# Shaping a nanobody against glycoprotein hormone alpha-2

The target is glycoprotein hormone alpha-2, from jawed vertebrates.

Target sequence: MPMASPQTLLFCLLFLVVTEGRGQQAAIPGCHLHPFNVTVRSDRQGTCQGSHVAQACVGHCESSAFPSRYSVLVASGYRHNVTSISQCCTITGLRKVKVQLQCGGGRREELEIFTARACQCDMCRLSRY

Starting nanobody: QVQLQESGGGLVQAGGSLRLSCAASGSTYGINSMGWYRQAPGKEREFVATILWDDSTDYADSVKGRFTISRDNAKNTVYLQMNSLKPEDTAVYYCAVNRLGLGRSGTIHVYWGQGTQVTVSS

Structure prediction before any mutation:
């Protein structure tokens, strides 16, 4: 059925439909700080705990794919007929925050954790070696 | 789930140097910071230094300029170079790592080493 939710399924008019397929425009593009609750547990016996509202980076970054240019086709022996580009929502700055933990026996401990301070769409990064 | 093996403590004269090491093993995915705390007899455990996954560092005011934290990413090992040691630095030094749980409402688990004694004599 050509009237299915993806407006991109119309074969003969795909290029025109792609420009009209911006129905997700209500979603805010970009990469933003978003608060989330975190529980911090400390002590070898698990006796200290506290909660904090930390910041994460959440959002949407552009990814695109398009037919490869002739120069790419020739250089690849006609094996790379699609070129893809993508970005990831990434933390670009951190902030230290102090967290108070409640421990058994009425003890309190203070320790520091790190939270996001700034976000950006940027090159996606492998986090491991 | 995370095992921490500390080494490098000992007795040293004032003005001397020591280098502490802490190797993390086990379920090390999600570790986003490694650091050191210390506890002197009769005192509360206090922050000394931390290093993050992006190599940014932070230090307690009492050790700035004398202590340097570093790490070897390939070995999940953190080091604390302690220079110009003072008798006030005498304490048990604990390695600590923060491991993130997954998801939006996650848990940070702080894992601790057994501690290594550092004694600075006058």

The starting design has no well-defined placement on the target. All structures and binding changes here come from computation, not experiment. Each mutant is built on the best design so far, the current lead, and compared with it. Substitutions are always in the nanobody, and numbering is sequential along each chain, not by an antibody scheme.

## 1. D54N/G106S/I108A

What does D54N in CDR2 do alongside G106S/I108A in CDR3? The combination is computed to be unfavorable. It removes a negative charge, replaces a flexible glycine and trims a hydrophobic side chain. Neither design docks reliably, so contacts cannot explain the difference.

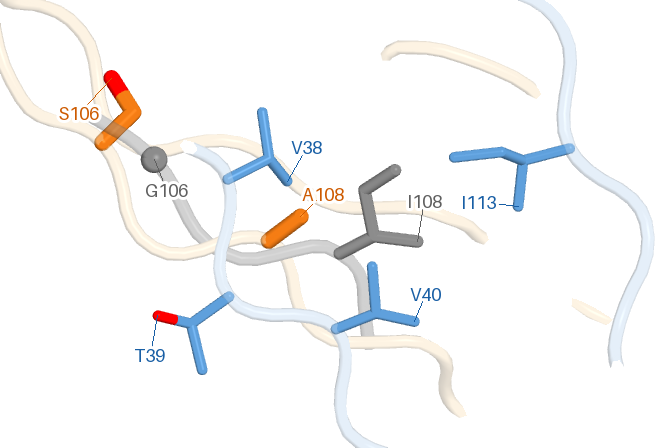
I108A and G106S near target Val38, Thr39, Val40 and Ile113, with old side chains gray, new ones orange and target residues blue. Here and below, any dashes link polar atoms that lie close in one sampled model; only those that persist from model to model count as bonds in the text.

## 2. D55G/S105P/G106P

How does the starting design respond to D55G/S105P/G106P? This mutant is predicted to weaken binding. Glycine should loosen CDR2 and the prolines stiffen CDR3, but no clear binding mode emerges, and the start remains the current lead.

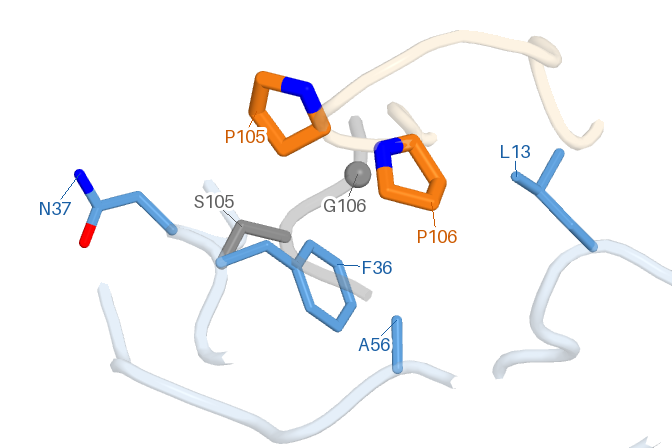
G106P and S105P near target Leu13, Phe36, Asn37 and Ala56, with the old binder superposed on the new pose.

## 3. L52R/D58S/R104Y

And if charges are redistributed by L52R/D58S/R104Y? The result is computed to be unfavorable. CDR2 becomes more positive while CDR3 trades an arginine for an aromatic ring. With placement still uncertain, the cause is unclear.

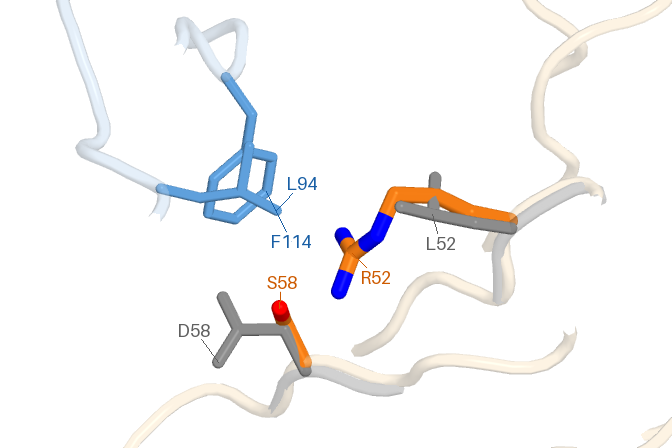
L52R and D58S near target Leu94 and Phe114, with the old binder superposed on the new pose.

## 4. N98K

What comes of N98K, at the base of CDR3? It is predicted to strengthen binding and becomes the current lead. The nanobody now takes a defined position, with its Lys98 against target Ile113. Lysine's long hydrocarbon stem plausibly reaches a nonpolar surface that asparagine cannot. As the only substitution, it earns the credit.

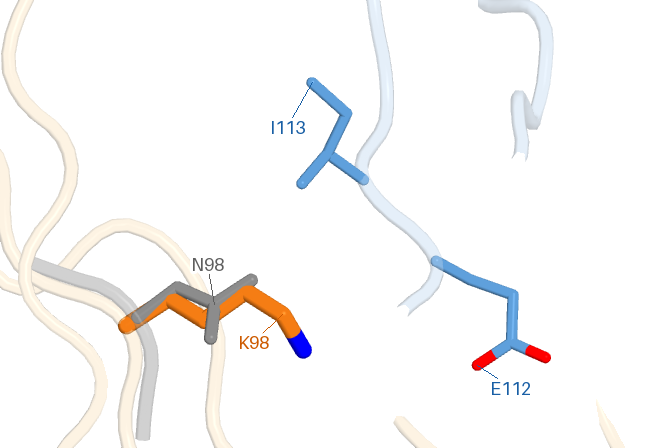
N98K beside target Glu112 and Ile113.

## 5. Y29M/S56N/T107N/I108L

Where does Y29M/S56N/T107N/I108L, spanning all three CDRs, take us? It is predicted to weaken binding greatly, and the defined position is lost.

In the current lead, binder Tyr29 and Ser56 only graze target Tyr129 and Leu94, respectively, while Thr107 rests on target Arg41. Binder Ile108 does more: its side chain meets target Val38, Val40 and Ile113, and its backbone hydrogen-bonds to those of Thr39 and Arg41, as neighboring strands do. Threonine and isoleucine branch at the beta carbon, which favors strands, so replacing both may undermine this pairing.

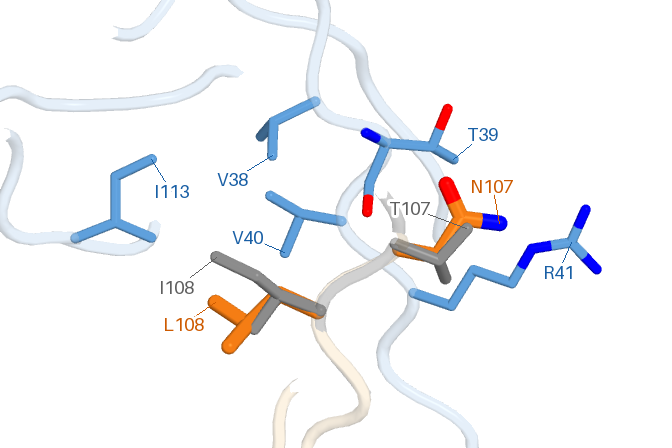
I108L and T107N near target Val38 through Arg41 and Ile113, with the mutant superposed on the earlier pose.

## 6. D54N/S105P/G106P/T107V

What about D54N/S105P/G106P/T107V? This set is computed to be favorable and is carried forward.

Binder Pro106 keeps glycine's backbone hydrogen bond to target Thr39 and adds a contact with Phe36. Binder Val107 retains threonine's branched shape and lies against target Thr39 as well as Arg41. Pro105 now brushes target Asn37 and Thr39, while Asn54, like the aspartate before it, skims target Leu94. A stiffer, more nonpolar CDR3 may fit the strand better, though the same prolines appeared in unfavorable mutant 2, with a different background and D55G.

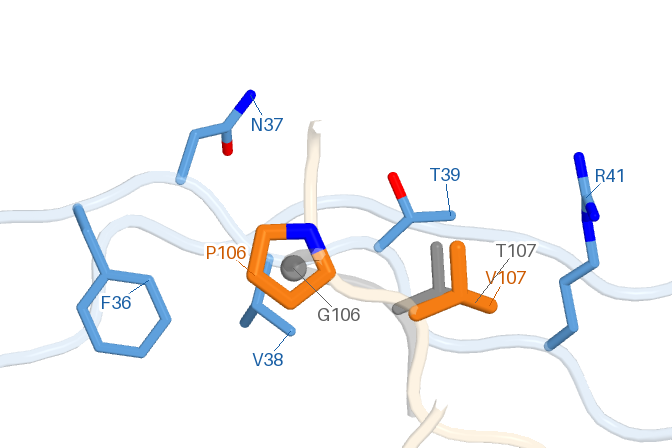
G106P and T107V along target Phe36, Asn37, Val38, Thr39 and Arg41.

## 7. N32L/D55G/L102R/V107T

How does N32L/D55G/L102R/V107T compare? It is computed to be strongly unfavorable, leaving no reliable pose. Binder Asn32 and Leu102 had no persistent contacts. However, D55G removes a salt bridge to target Arg128, and V107T returns a polar hydroxyl to the contact with target Thr39 and Arg41. Either could matter.

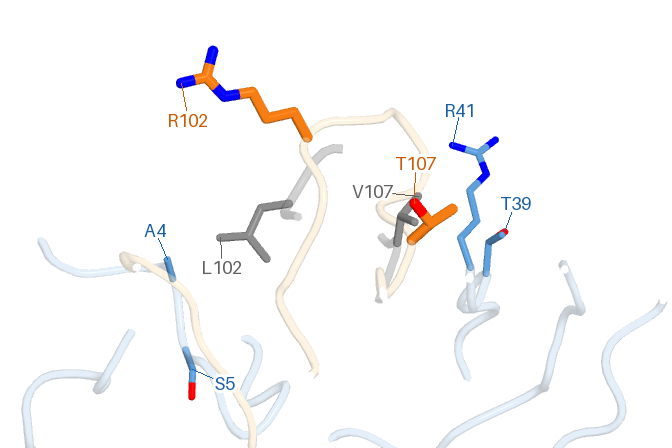
V107T and L102R with target Ala4, Ser5, Thr39 and Arg41, with the mutant superposed on the earlier pose.

## 8. D55W/D58T/V107L

What follows from D55W/D58T/V107L? Binding is predicted to weaken sharply, and docking becomes uncertain. Binder Asp55 paired with target Arg128, while Asp58 paired with Lys96 and touched Phe114. Neutral replacements cannot form those salt bridges, and leucine may suit the CDR3 strand less well than valine.

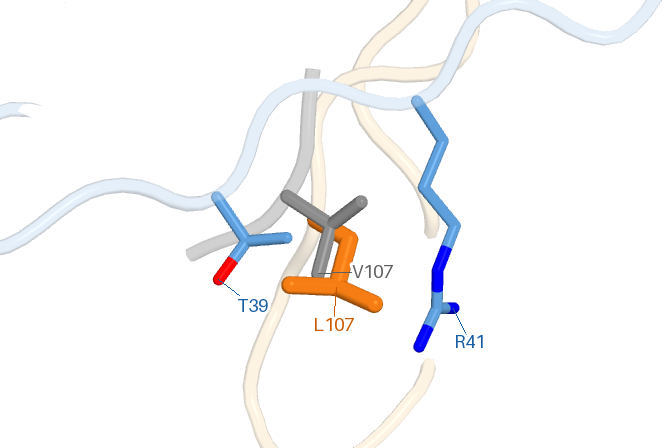
V107L near target Thr39 and Arg41, with the mutant superposed on the earlier pose.

## 9. W53L/V107T/V110I

What is the effect of W53L/V107T/V110I? It is computed to be highly unfavorable, with no settled placement. Binder Trp53 only grazed target Arg128. Binder Val110 made backbone hydrogen bonds to target Arg41 and Asp43 and nestled against Arg41, Ser42 and Leu111. Isoleucine's extra carbon might crowd that spot, but V107T again clouds the attribution.

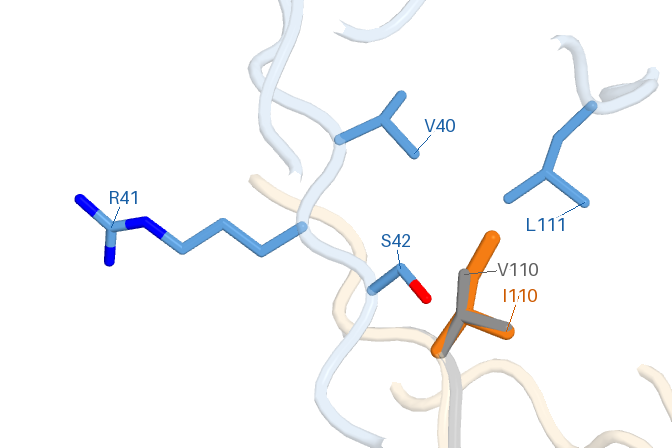
V110I near target Val40, Arg41, Ser42 and Leu111, with the mutant superposed on the earlier pose.

## 10. G30D/T50E/I108S

Suppose we make G30D/T50E/I108S? A large weakening of binding is predicted, and the pose dissolves. Binder Gly30 lay at the fringe, by target Tyr129. T50E puts a charge where threonine met target Phe114, and I108S removes the hydrophobic bulk covering target Val38, Val40 and Ile113. Both seem poor matches for nonpolar surfaces.

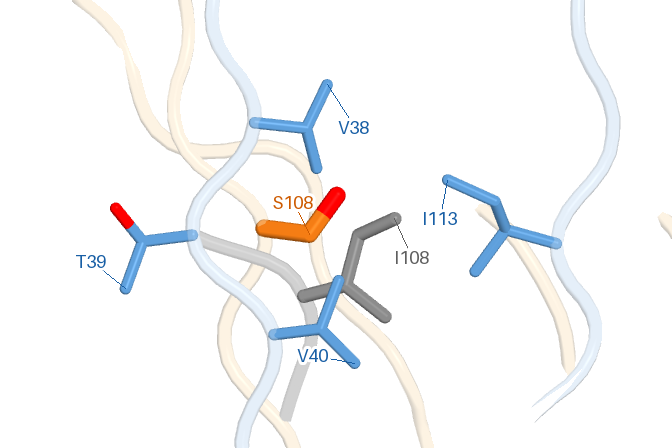
I108S near target Val38, Thr39, Val40 and Ile113.

## 11. N32L/G101I/V107T

How does N32L/G101I/V107T fare? It is computed to be markedly unfavorable and has no dependable pose. Of the replaced residues, only Val107 steadily touched the target, at Thr39 and Arg41. Suspicion falls on V107T, although threonine was compatible with docking in mutant 4 and the other substitutions could reshape the loops.

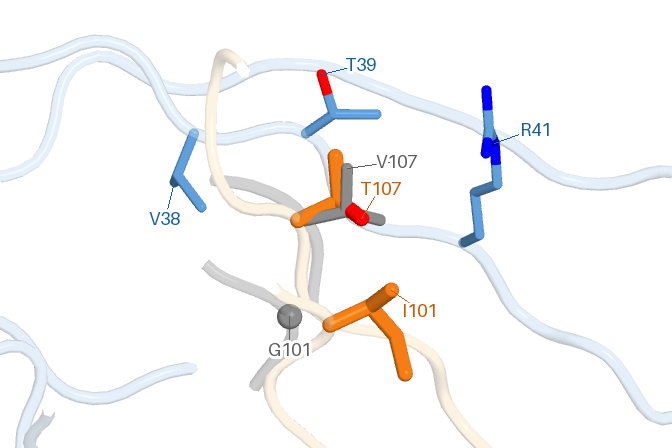
V107T and G101I with target Val38, Thr39 and Arg41, with the mutant superposed on the earlier pose.

## 12. D58W/P106Y/I108T

What happens with D58W/P106Y/I108T? The trio is predicted to weaken binding substantially, leaving placement unresolved. Tryptophan cannot keep binder Asp58's salt bridge to target Lys96. Tyrosine replaces the rigid proline beside target Phe36, and threonine keeps the branching at binder position 108 but offers less nonpolar surface. Any of these could contribute.

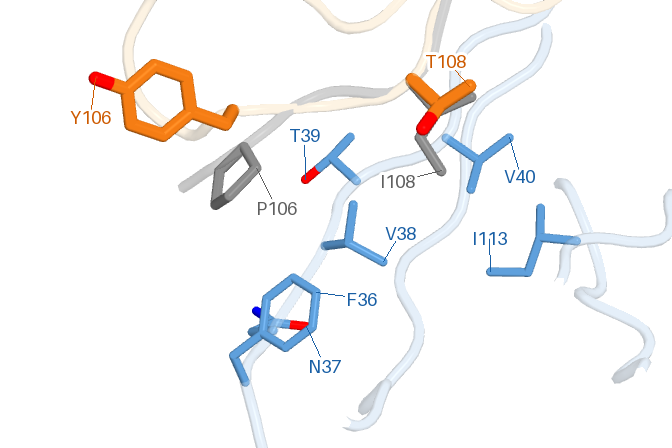
P106Y and I108T near target Phe36 through Val40 and Ile113, with the mutant superposed on the earlier pose.

## 13. S56K/R99K/H109E

What do we get from S56K/R99K/H109E? It is predicted to strengthen binding and becomes the current lead.

Binder His109 merely brushed target Arg41, whereas Glu109 forms a salt bridge with it and lies against both Arg41 and Arg44. An acid beside these arginines is the likeliest explanation, though it is not tested alone. Binder Lys56 lightly touches target Phe114 as well as Leu94, and position 99 still has no lasting contact. Nearby, binder Tyr111 gains contact with target Arg44, Trp112 shifts its hydrogen bond to the backbone of target Ser42, and Val110 leaves target Leu111.

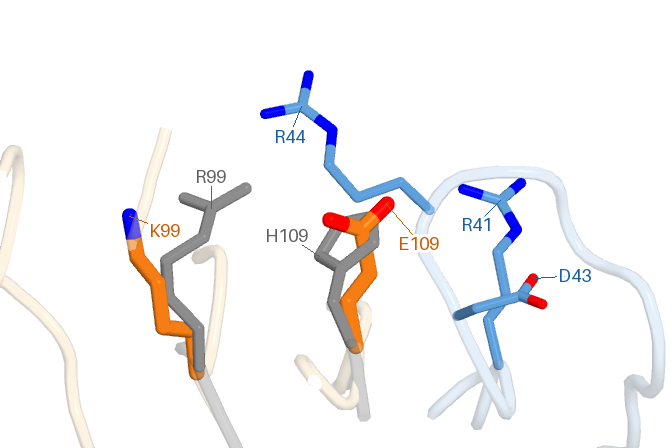
H109E and R99K with target Arg41, Asp43 and Arg44.

## 14. T50W/L52I/I108V/Y111F

Where does T50W/L52I/I108V/Y111F leave us? It is computed to be very unfavorable, with no clear docking. Binder Thr50 and Leu52 both rested on target Phe114, where extra bulk or altered branching may clash. I108V shortens the side chain facing target Val38, Val40 and Ile113, and Y111F removes a hydroxyl from the ring beside target Arg44. Their separate effects are unknown.

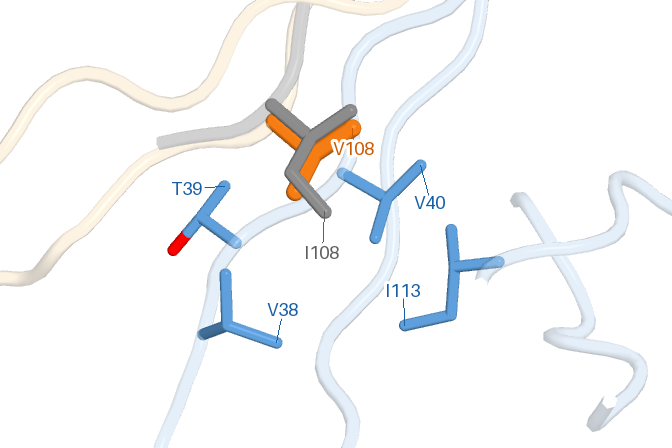
I108V near target Val38, Thr39, Val40 and Ile113.

## 15. N32L/G101I/L102R

And N32L/G101I/L102R, in CDR1 and CDR3? The combination is computed to be favorable and is kept. None of these positions steadily touches the target before or after, so contacts do not explain the gain. Each substitution appeared earlier in an unfavorable mutant alongside V107T. That adds suspicion to V107T, although the background has also changed.

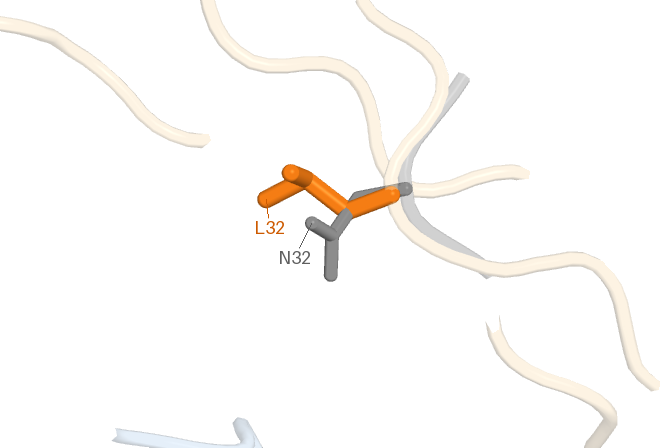
N32L, with no target residue close enough to be drawn.

## What this target wants

Mutant 15 is the best design overall, predicted to bind far more strongly than the start, with a well-defined interface. It carries N32L/D54N/S56K/N98K/R99K/G101I/L102R/S105P/G106P/T107V/H109E.

Final sequence: QVQLQESGGGLVQAGGSLRLSCAASGSTYGILSMGWYRQAPGKEREFVATILWNDKTDYADSVKGRFTISRDNAKNTVYLQMNSLKPEDTAVYYCAVKKLIRGRPPVIEVYWGQGTQVTVSS

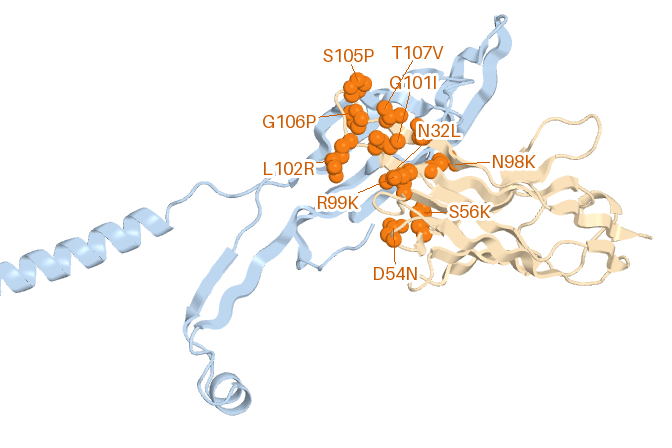
The final complex, with the target pale blue, the binder pale orange and side chains that differ from the start as orange spheres.

The predictions favor a CDR3 that pairs backbone to backbone with the target strand at Thr39 and Arg41. Along it, they favor proline at binder position 106 against target Phe36, valine at 107, isoleucine at 108 against target Val38 and Ile113, an acid at 109 for target Arg41, and valine at 110 beside target Ser42. Lysine at binder position 98 is the only substitution shown to help on its own, although its contact with target Ile113 does not persist in the final model.

Around CDR2, the model favors binder Thr50 and Leu52 on target Phe114, Trp53 on target Ile91 and Leu94, and Asp58 paired with target Lys96. The framework contributes too, with binder Tyr37 hydrogen-bonding to target Glu112 and binder Arg45 forming a salt bridge with target Glu109.

The predictions argue against replacing binder Ile108 or Val107, even conservatively, removing the acids at 55 and 58, or putting charge or bulk at 50. These warnings all come from combined substitutions, so each remains an inference.